The binder covers a largely helical surface on a DUF4142 domain-containing protein from Dactylosporangium. Leucines, alanines and a glycine make much of this surface hydrophobic, with polar side chains along its edges. The starting design is a 67-residue minibinder that lays two helices across it.

Target sequence: MPTDMPVPTDTATPAPTDSPSDTPAPTDTAASGPLSAQDSAFVLAAGYGGNFEVAAGSLAKARGYSAGVRDFGAKMISDHNRAGTKLSILAKSLGTSTPDLPDSAQQNIINAWSRLEGLLFDCAYVPAEYLDHLGAVALFENEAAHGDNPDLVRFARETLPTLQEHKRMITSALSALDCNG

Starting binder: EKPISKEEFLSVLEDSLDAVEKIFEESVESDEGLSDEEKEEKINEFKQIREELLQKAAEFYEKLAQQ

Structure prediction before any mutation:
């Protein structure tokens, strides 16, 4: 049996709600039951993805050939650390955790990118980041639409504007990318 | 000391794109709001973009090597 399925709670938002008297019980609601497969996969993928973006952003800030790539890297560090901290706190309150590092394939990519310099760095980083942010938007859209845990759904919905801003920035960088030298 | 080869550069890029594609495909496959046809279309479009990016990167490397 799942451990802490409360009687839907306070719960049952619906049962008590003619709105007035129920104060939501924020922690109890957040602690009910194990995460669905959908929500568990989201926490893991978003956690790994954010860790990857921070590590890759550190390289881009330091090694980006164009100012646009260096600025994008700095923004990846700032925004994905913020989102990662929120996700980590939320995951803990839900009885799980986020990964501390990129996954092993992502770490291998970071190591490989660390050997690239100059325009070759931009020409590997920018296309990969463009495709990565297409995927990240899709991942968060899916959780916002189909997630089961309301706190994770809200986290995904609130993070989407940031990811869409990143997508616009990297789309501009991709369009400006001139790999002729 | 030796410049990274075209094959090594494209392999690094391809491995990067494969990692992000895996996340995308899992997200699409789990989307109960999409028909099987819609899932296939989204995944194929993503793969097309991947191929286009790899082709542009290969063209870039060839132009750089001429310098």
């Amino acid at each position: 049996m799942p451990t802490d399925m409360p009687v839907p709670t306070d719960t049952a938002t619906p049962a008590p709600t003619d709105s007035p008297s129920d104060t939501p019980a924020p922690t109890d609601t957040a602690a009910s039951g194990p995460l669905s497969a959908q929500d568990s996969a989201f926490v893991l993928a978003a956690g790994y993805g954010g860790n990857f973006e921070v590590a890759a952003g550190s390289l881009a800030k330091a090694r980006g050939y164009s100012a646009g790539v260096r600025d994008f890297g700095a923004k990846m560090i700032s925004d994905h650390n913020r989102a990662g901290t929120k996700l980590s706190i939320l995951a803990k309150s839900l009885g799980t955790s986020t990964p501390d590092l990129p996954d092993s394939a992502q770490q291998n990519i970071i190591n490989a990118w660390s050997r690239l310099e100059g325009l070759l760095f931009d020409c590997a980083y920018v296309p990969a980041e463009y495709l990565d942010h297409l995927g990240a938007v899709a991942l968060f859209e899916n959780e916002a639409a189909h997630g089961d845990n309301p706190d994770l759904v809200r986290f995904a919905r609130e993070t989407l504007p940031t990811l869409q801003e990143h997508k616009r920035m990297i789309t501009s960088a991709l369009s400006a990318l001139d790999c002729n030298g | 000391e030796k410049p990274i080869s075209k094959e090594e550069f494209l392999s690094v890029l391809e491995d990067s794109l494969d990692a992000v594609e895996k996340i995308f495909e899992e997200s699409v496959e789990s989307d109960e709001g999409l028909s099987d046809e819609e899932k296939e279309e989204k995944i194929n479009e993503f793969k097309q973009i991947r191929e286009e990016l790899l082709q542009k990167a290969a063209e870039f490397y060839e132009k750089l090597a001429q310098q």

The binder's first helix runs from around target Ala112 and Leu120, past Leu131, to Asn142. The loop that follows meets target His146, and the second helix returns past target Tyr130 toward Cys179. All structures and binding effects here are inferred by computation rather than measured. Each candidate alters the best design so far, called the baseline.

## Candidate 1

Q: Does changing Ile49 to Met, Phe60 to Met and Tyr61 to Phe help or hurt binding?

A: It is predicted to hurt, so the baseline stays. On the second helix, Ile49 rests against target Tyr130 and Leu131, Phe60 against target Leu119, Cys123 and Cys179, and Tyr61 against target Leu120. The candidate cannot be placed reliably, so its contacts offer no explanation.

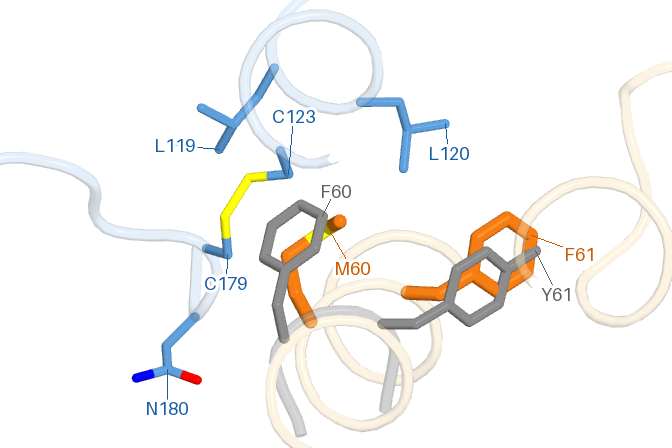
Phe60 to Met and Tyr61 to Phe near target Leu119, Leu120 and Cys123, with old side chains gray, new ones orange and target residues blue. The close-ups each come from a single predicted structure, whose polar contacts are dashed; the discussion ignores those that don't recur across predictions.

## Candidate 2

Q: Do Val20 to Ala and Glu59 to Lys make a better, worse or equivalent binder?

A: A far better one in the prediction, and both changes carry forward. Ala20, on the first helix, touches target Leu131 and Asp132 as valine does, while neither residue at 59 holds a steady contact. Binder Phe24 gains target Leu134, and binder Ser27 gains target Ala138. The smaller alanine may let the helix settle closer, though its effect is not isolated.

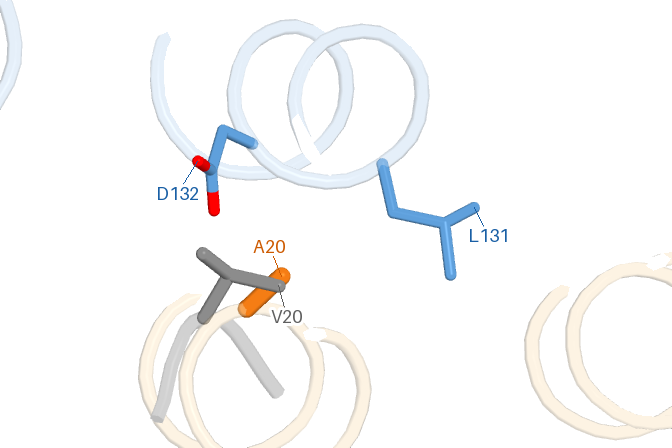
Val20 to Ala beside target Leu131 and Asp132.

## Candidate 3

Q: Do Ile23 to Val and Lys56 to Asn reduce affinity?

A: No, they raise predicted affinity and join the baseline. Val23 keeps the first helix's contact with target Gly135. On the second helix, Lys56 only grazes target Cys179, whereas Asn56 lies against target Asn180 and hydrogen-bonds to it. That polar pairing may contribute, even as binder Phe60 loses target Leu120.

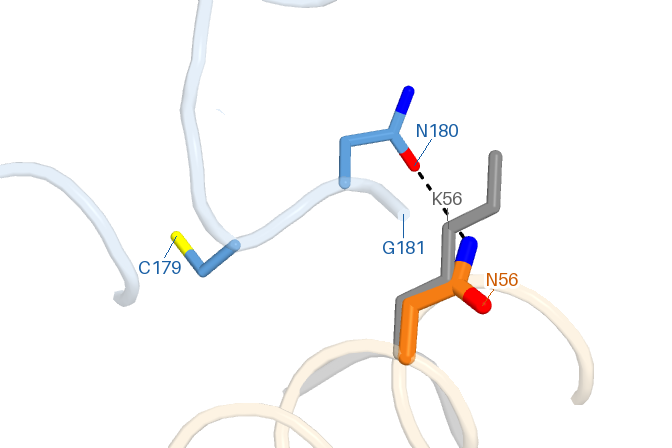
Lys56 to Asn near target Cys179, Asn180 and Gly181.

## Candidate 4

Q: Do Ala20 to Asn and Leu53 to Gly hurt or help?

A: They badly hurt predicted binding and are dropped. No dependable pose emerges. Asparagine may crowd alanine's spot beside target Leu131 and Asp132, while glycine removes the side chain covering target Pro127, Leu131 and Leu174 and could loosen the second helix.

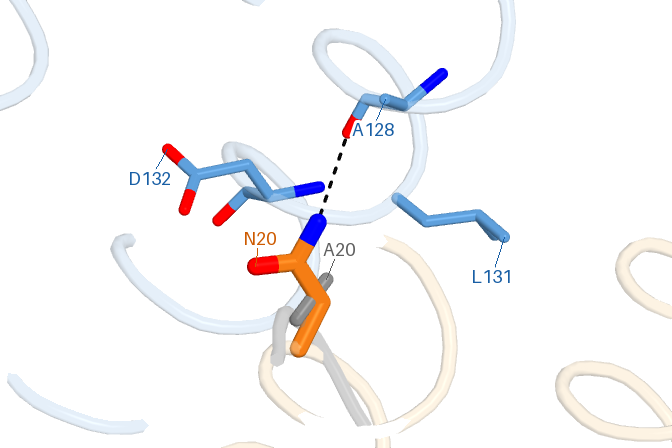
Ala20 to Asn near target Ala128, Leu131 and Asp132.

## Candidate 5

Q: With Phe9 to Leu and Phe60 to Leu, is the binder better, worse or equivalent?

A: Far worse as modelled, so the baseline holds. Phe9 spans target Leu116, Leu120 and Cys123, but Leu9 reaches only Leu116. Leu60 keeps target Cys123 and Cys179, trading Leu119 and Asp178 for Leu120. Binder Ser16 also loses target Trp113. Leucines may cover this hydrophobic patch less fully than rings do.

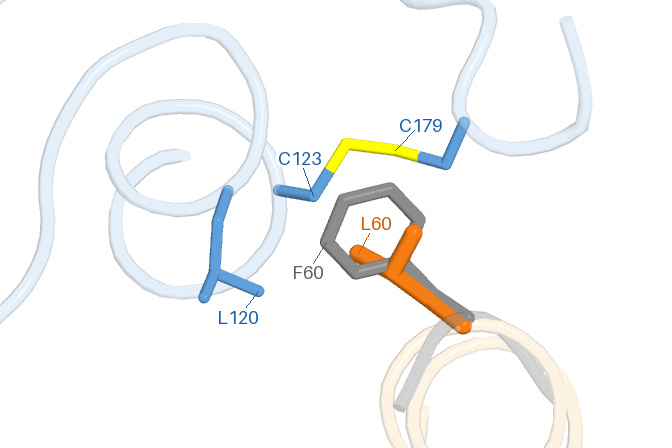
Phe60 to Leu near target Leu120, Cys123 and Cys179, with the old binder overlaid on the new pose.

## Candidate 6

Q: Does affinity fall with Phe9 to Tyr, Asp15 to Leu and Ala20 to His?

A: Yes, computed affinity falls, and none is kept. Tyr9 hydrogen-bonds to the target backbone at Leu120 and Ala124, Leu15 meets target Asn108 and Ile109, and His20 hydrogen-bonds to target Ala128 and Asp132. However, binder Ser16 loses its bond to target Trp113, and binder Val23 leaves target Gly135. The bulky histidine may prop the helix away.

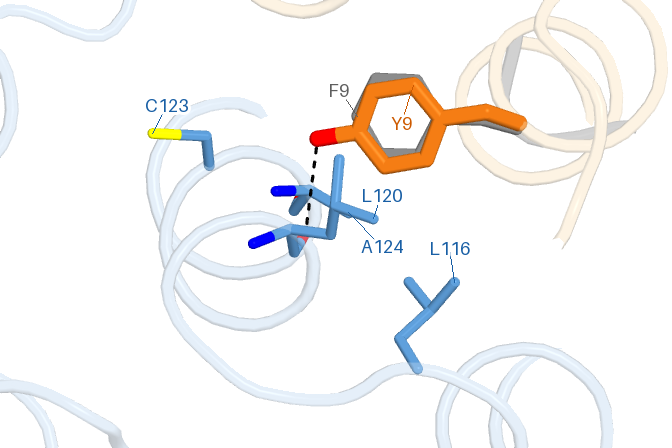
Phe9 to Tyr among target Leu116, Leu120, Cys123 and Ala124.

## Candidate 7

Q: Is binding helped or hurt by Gly33 to Phe and Phe60 to Ile?

A: It is greatly hurt in the prediction, and the baseline stays. Phe33 leans on target His146, which glycine only brushes. Ile60 keeps target Cys123 and gains Leu177 but loses Leu119, Asp178 and Cys179. Binder Ser27 and Ser30 both lose hydrogen bonds to target Asn142, perhaps because the large residue at 33 distorts the loop.

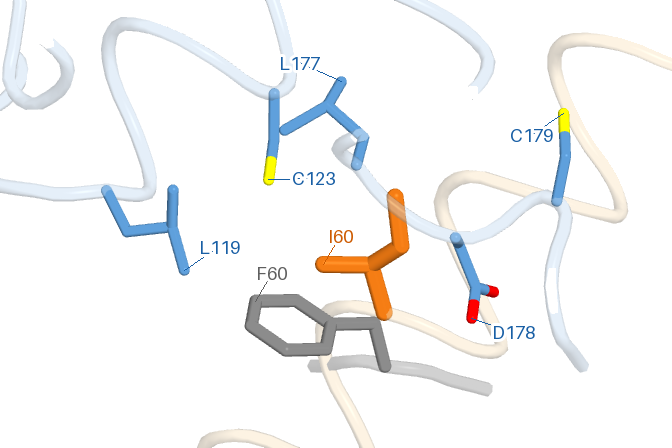
Phe60 to Ile near target Leu119, Cys123, Leu177 and Cys179.

## Candidate 8

Q: Do Asp31 to Glu and Glu32 to Asp leave the binder better, worse or equivalent?

A: Worse by prediction, so the swap is dropped. In the loop, Glu31 keeps the hydrogen bond to target His146 and adds one to target Asn142, while position 32 still only skims His146. Net charge is unchanged, and these contacts do not explain the decline.

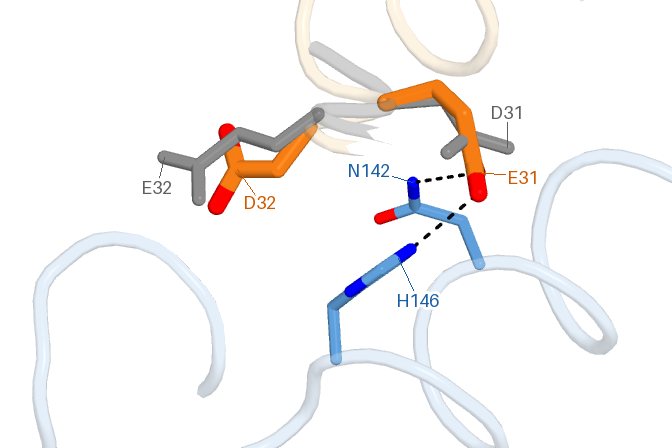
Asp31 to Glu and Glu32 to Asp beside target Asn142 and His146.

## Candidate 9

Q: Do Leu13 to Lys and Ala19 to Leu lower affinity?

A: No, expected affinity is about the same, and the baseline stands. Lys13 trades packing against target Ala124 for a hydrogen bond to the backbone of target Cys123. Leu19 reaches target Ala105, Gln106 and Ile109, where alanine hardly meets Ile109. Losses elsewhere, including binder Phe9 leaving target Cys123, may offset this.

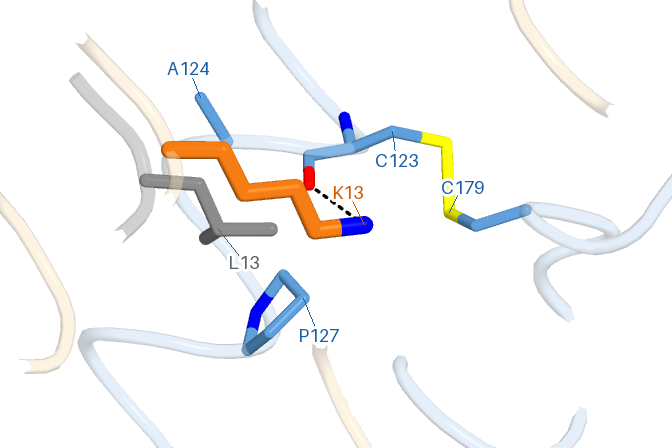
Leu13 to Lys near target Cys123, Ala124 and Pro127.

## Candidate 10

Q: Do Asn56 to Gln and Leu64 to Tyr help or hurt?

A: Neither, as computed, and they are not kept. The longer Gln56 still touches target Asn180 but loses the hydrogen bond. Tyr64 meets target Leu120 just as leucine does, so its ring finds no new partner.

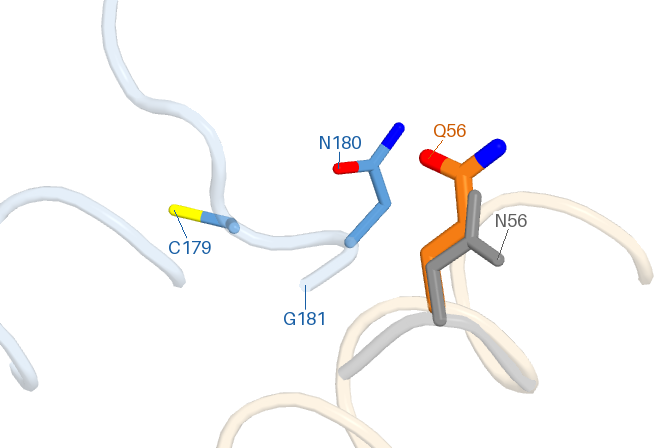
Asn56 to Gln near target Cys179, Asn180 and Gly181.

## Candidate 11

Q: How does the binder compare after Ser16 to Phe, Phe24 to Tyr and Gly33 to Asn?

A: It is predicted to be about equivalent, so the baseline remains. Phe16 exchanges serine's bond to target Trp113 for contacts with target Phe52, Gln106, Ile109 and Asp132. Tyr24 keeps the same partners, and Asn33 stays peripheral. The binder shifts and its Phe9 loses target Leu120 and Cys123, so gains and losses may cancel.

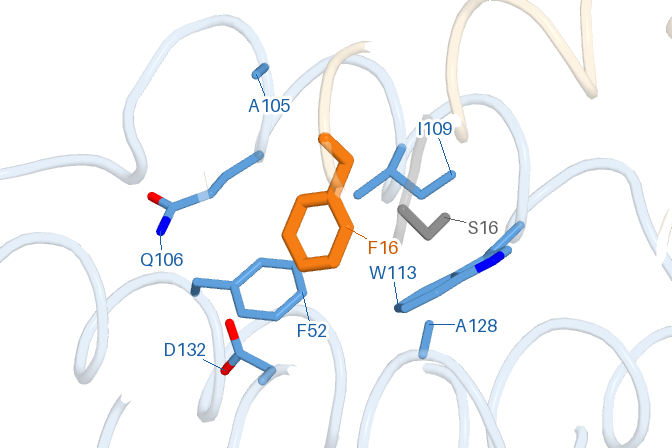
Ser16 to Phe among target Phe52, Gln106, Ile109, Trp113 and Asp132.

## Candidate 12

Q: Do Ile4 to Val, Val12 to Met and Leu17 to Phe reduce affinity?

A: No, modelled affinity rises, and all three enter the baseline. Val4, in the opening loop, keeps target Leu116 and adds Arg115. Met12 keeps target Ala112 and extends to Leu116, while Phe17 covers target Pro127, Ala128 and Leu131, as leucine does. Binder Glu8 gains a salt bridge to target Arg115. Fuller hydrophobic packing may help, but no single change can take the credit.

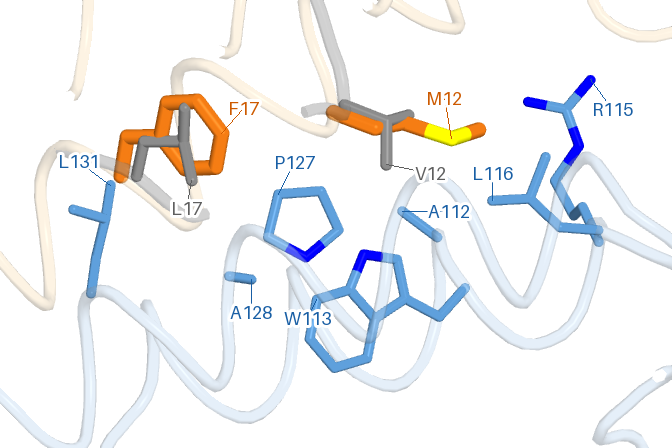
Leu17 to Phe and Val12 to Met near target Ala112, Leu116, Pro127 and Leu131.

## Candidate 13

Q: Does changing Phe9 to Tyr and Asp31 to Arg hurt or help binding?

A: Neither, by prediction, and the baseline stays. Tyr9 loses target Cys123 but keeps Leu116, Leu120 and Ala124, hydrogen-bonding to the backbone of the last two. Arg31 still bonds to target His146 despite the reversed charge. The ring at 9 seems to preserve most of the useful packing.

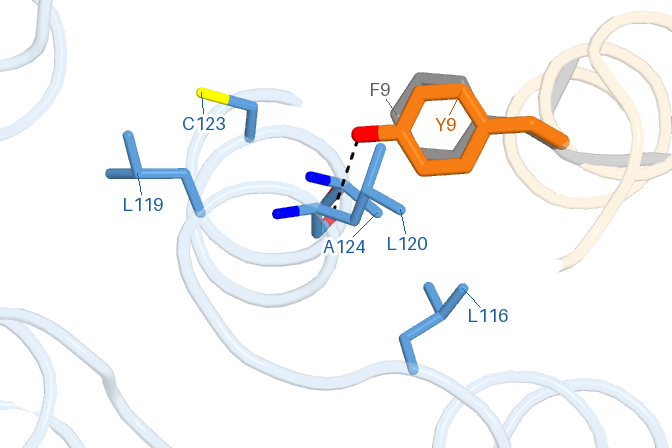
Phe9 to Tyr beside target Leu116, Leu120, Cys123 and Ala124.

## Candidate 14

Q: Do Phe9 to Lys and Lys63 to Ile give a better, worse or equivalent binder?

A: A far worse one as computed, so both are dropped. Of the ring's target partners, Lys9 keeps only Leu120, and a charge in this hydrophobic patch is probably costly. Ile63 gives up target Gly181, and binder Asn56 loses target Asn180, so either change may contribute.

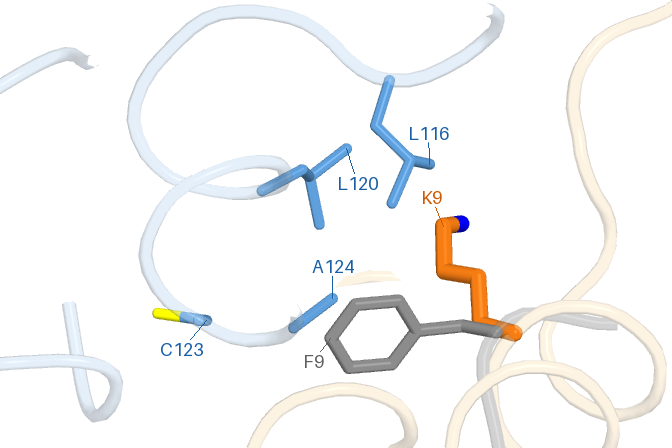
Phe9 to Lys near target Leu116, Leu120, Cys123 and Ala124.

## Candidate 15

Q: Is affinity reduced by Ser27 to Ala, Asp31 to Met and Glu32 to Gly?

A: No, predicted affinity stays about level, and the baseline holds. Ala27 keeps target Ala138 but loses a backbone hydrogen bond to target Asn142. Met31 rests on that asparagine instead of bonding to target His146, which now bonds to the backbone of binder Gly32. The loop appears able to exchange contacts.

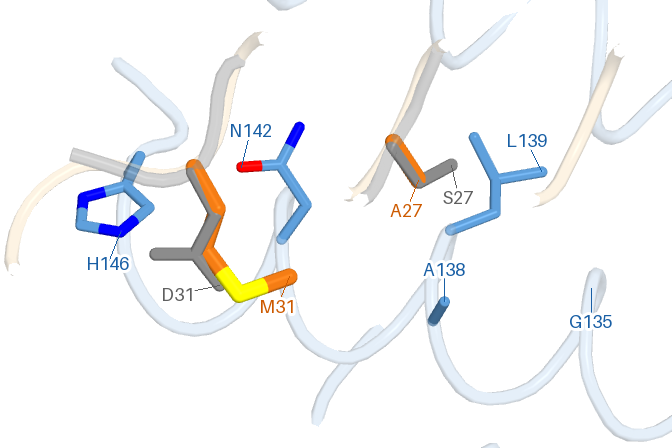
Ser27 to Ala and Asp31 to Met near target Ala138, Asn142 and His146.

## Candidate 16

Q: Do Met12 to Val and Ala20 to Tyr help or hurt?

A: They hurt modelled binding and are not kept. The shorter Val12 loses target Leu116. Tyr20 adds target Phe52 and Ala128, but binder Val23 loses target Leu139. Reduced reach at 12, crowding at 20, or both could be responsible.

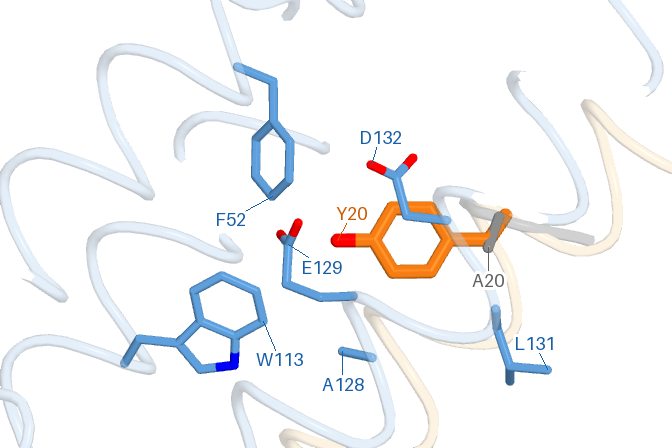
Ala20 to Tyr among target Phe52, Ala128, Leu131 and Asp132.

## Candidate 17

Q: With Ser16 to Phe, Ala20 to Val and Ile49 to Val, is the binder better, worse or equivalent?

A: Far worse in the prediction, so the baseline stands. Phe16 adds target Phe52, Ala128 and Asp132, and both valines keep their positions' partners. Yet binder Val23 loses target Gly135 and Leu139, suggesting that added bulk at 16 and 20 lifts that stretch of helix.

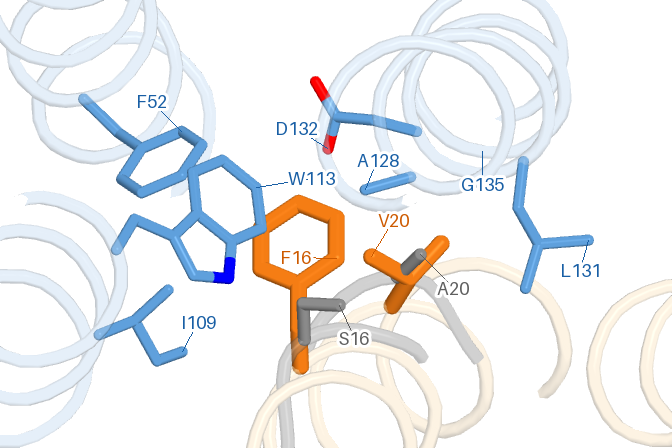
Ser16 to Phe and Ala20 to Val near target Phe52, Trp113, Leu131 and Asp132.

## Candidate 18

Q: Do Asp31 to Glu and Phe60 to Ile reduce affinity?

A: No, computed affinity is about unchanged, and neither is adopted. Glu31 adds a hydrogen bond to target Asn142. Ile60 keeps target Cys123 and Cys179 but loses Leu119 and Leu120, while binder Leu64 picks up target Leu119, perhaps compensating. Isoleucine at 60 is thus tolerable here, which cautions against blaming it alone for candidate 7.

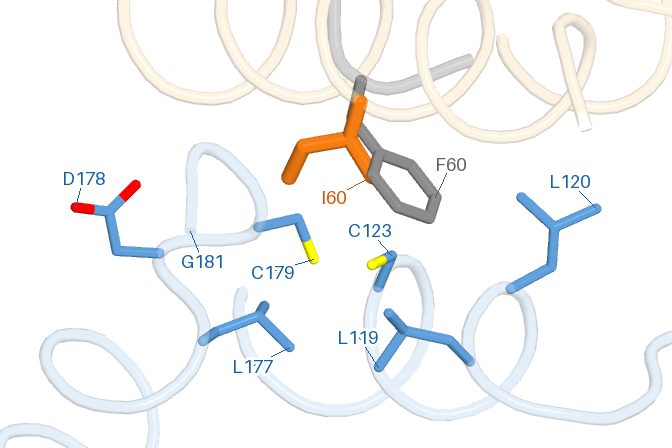
Phe60 to Ile near target Leu119, Leu120, Cys123 and Cys179.

## What the target asks of a binder

The best design is candidate 12, predicted to bind far better than the start. It carries Ile4 to Val, Val12 to Met, Leu17 to Phe, Val20 to Ala, Ile23 to Val, Lys56 to Asn and Glu59 to Lys.

Final binder: EKPVSKEEFLSMLEDSFDAAEKVFEESVESDEGLSDEEKEEKINEFKQIREELLQNAAKFYEKLAQQ

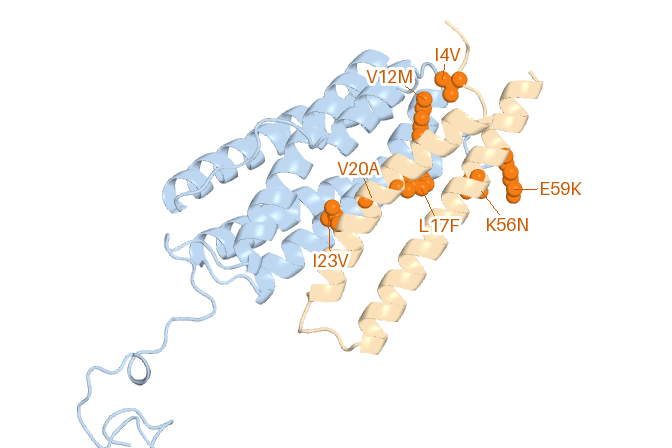
The final complex, with the target pale blue, the binder pale orange and side chains that differ from the start as orange spheres.

Because the changes come in groups, preferences at single positions are inferences. The predictions favor an aromatic ring at binder position 9, against target Leu116, Leu120, Cys123 and Ala124. They favor ample hydrophobic side chains at binder 12 and 17, followed by a small alanine at 20, facing target Leu131 and Asp132, and a compact valine at 23, over target Gly135.

Binder Phe24, Phe46, Ile49, Leu53 and Phe60 extend the hydrophobic face. Around its rim, the favored design pairs binder Glu8, Ser30, Asp31 and Asn56 with target Arg115, Asn142, His146 and Asn180 respectively, although positions 31 and 56 tolerate alternatives.

The predictions argue against leucine or lysine at binder 9 and against enlarging Ala20, since every candidate that does either fares worse. They favor a first helix seated along its whole length over extra contacts at any one spot.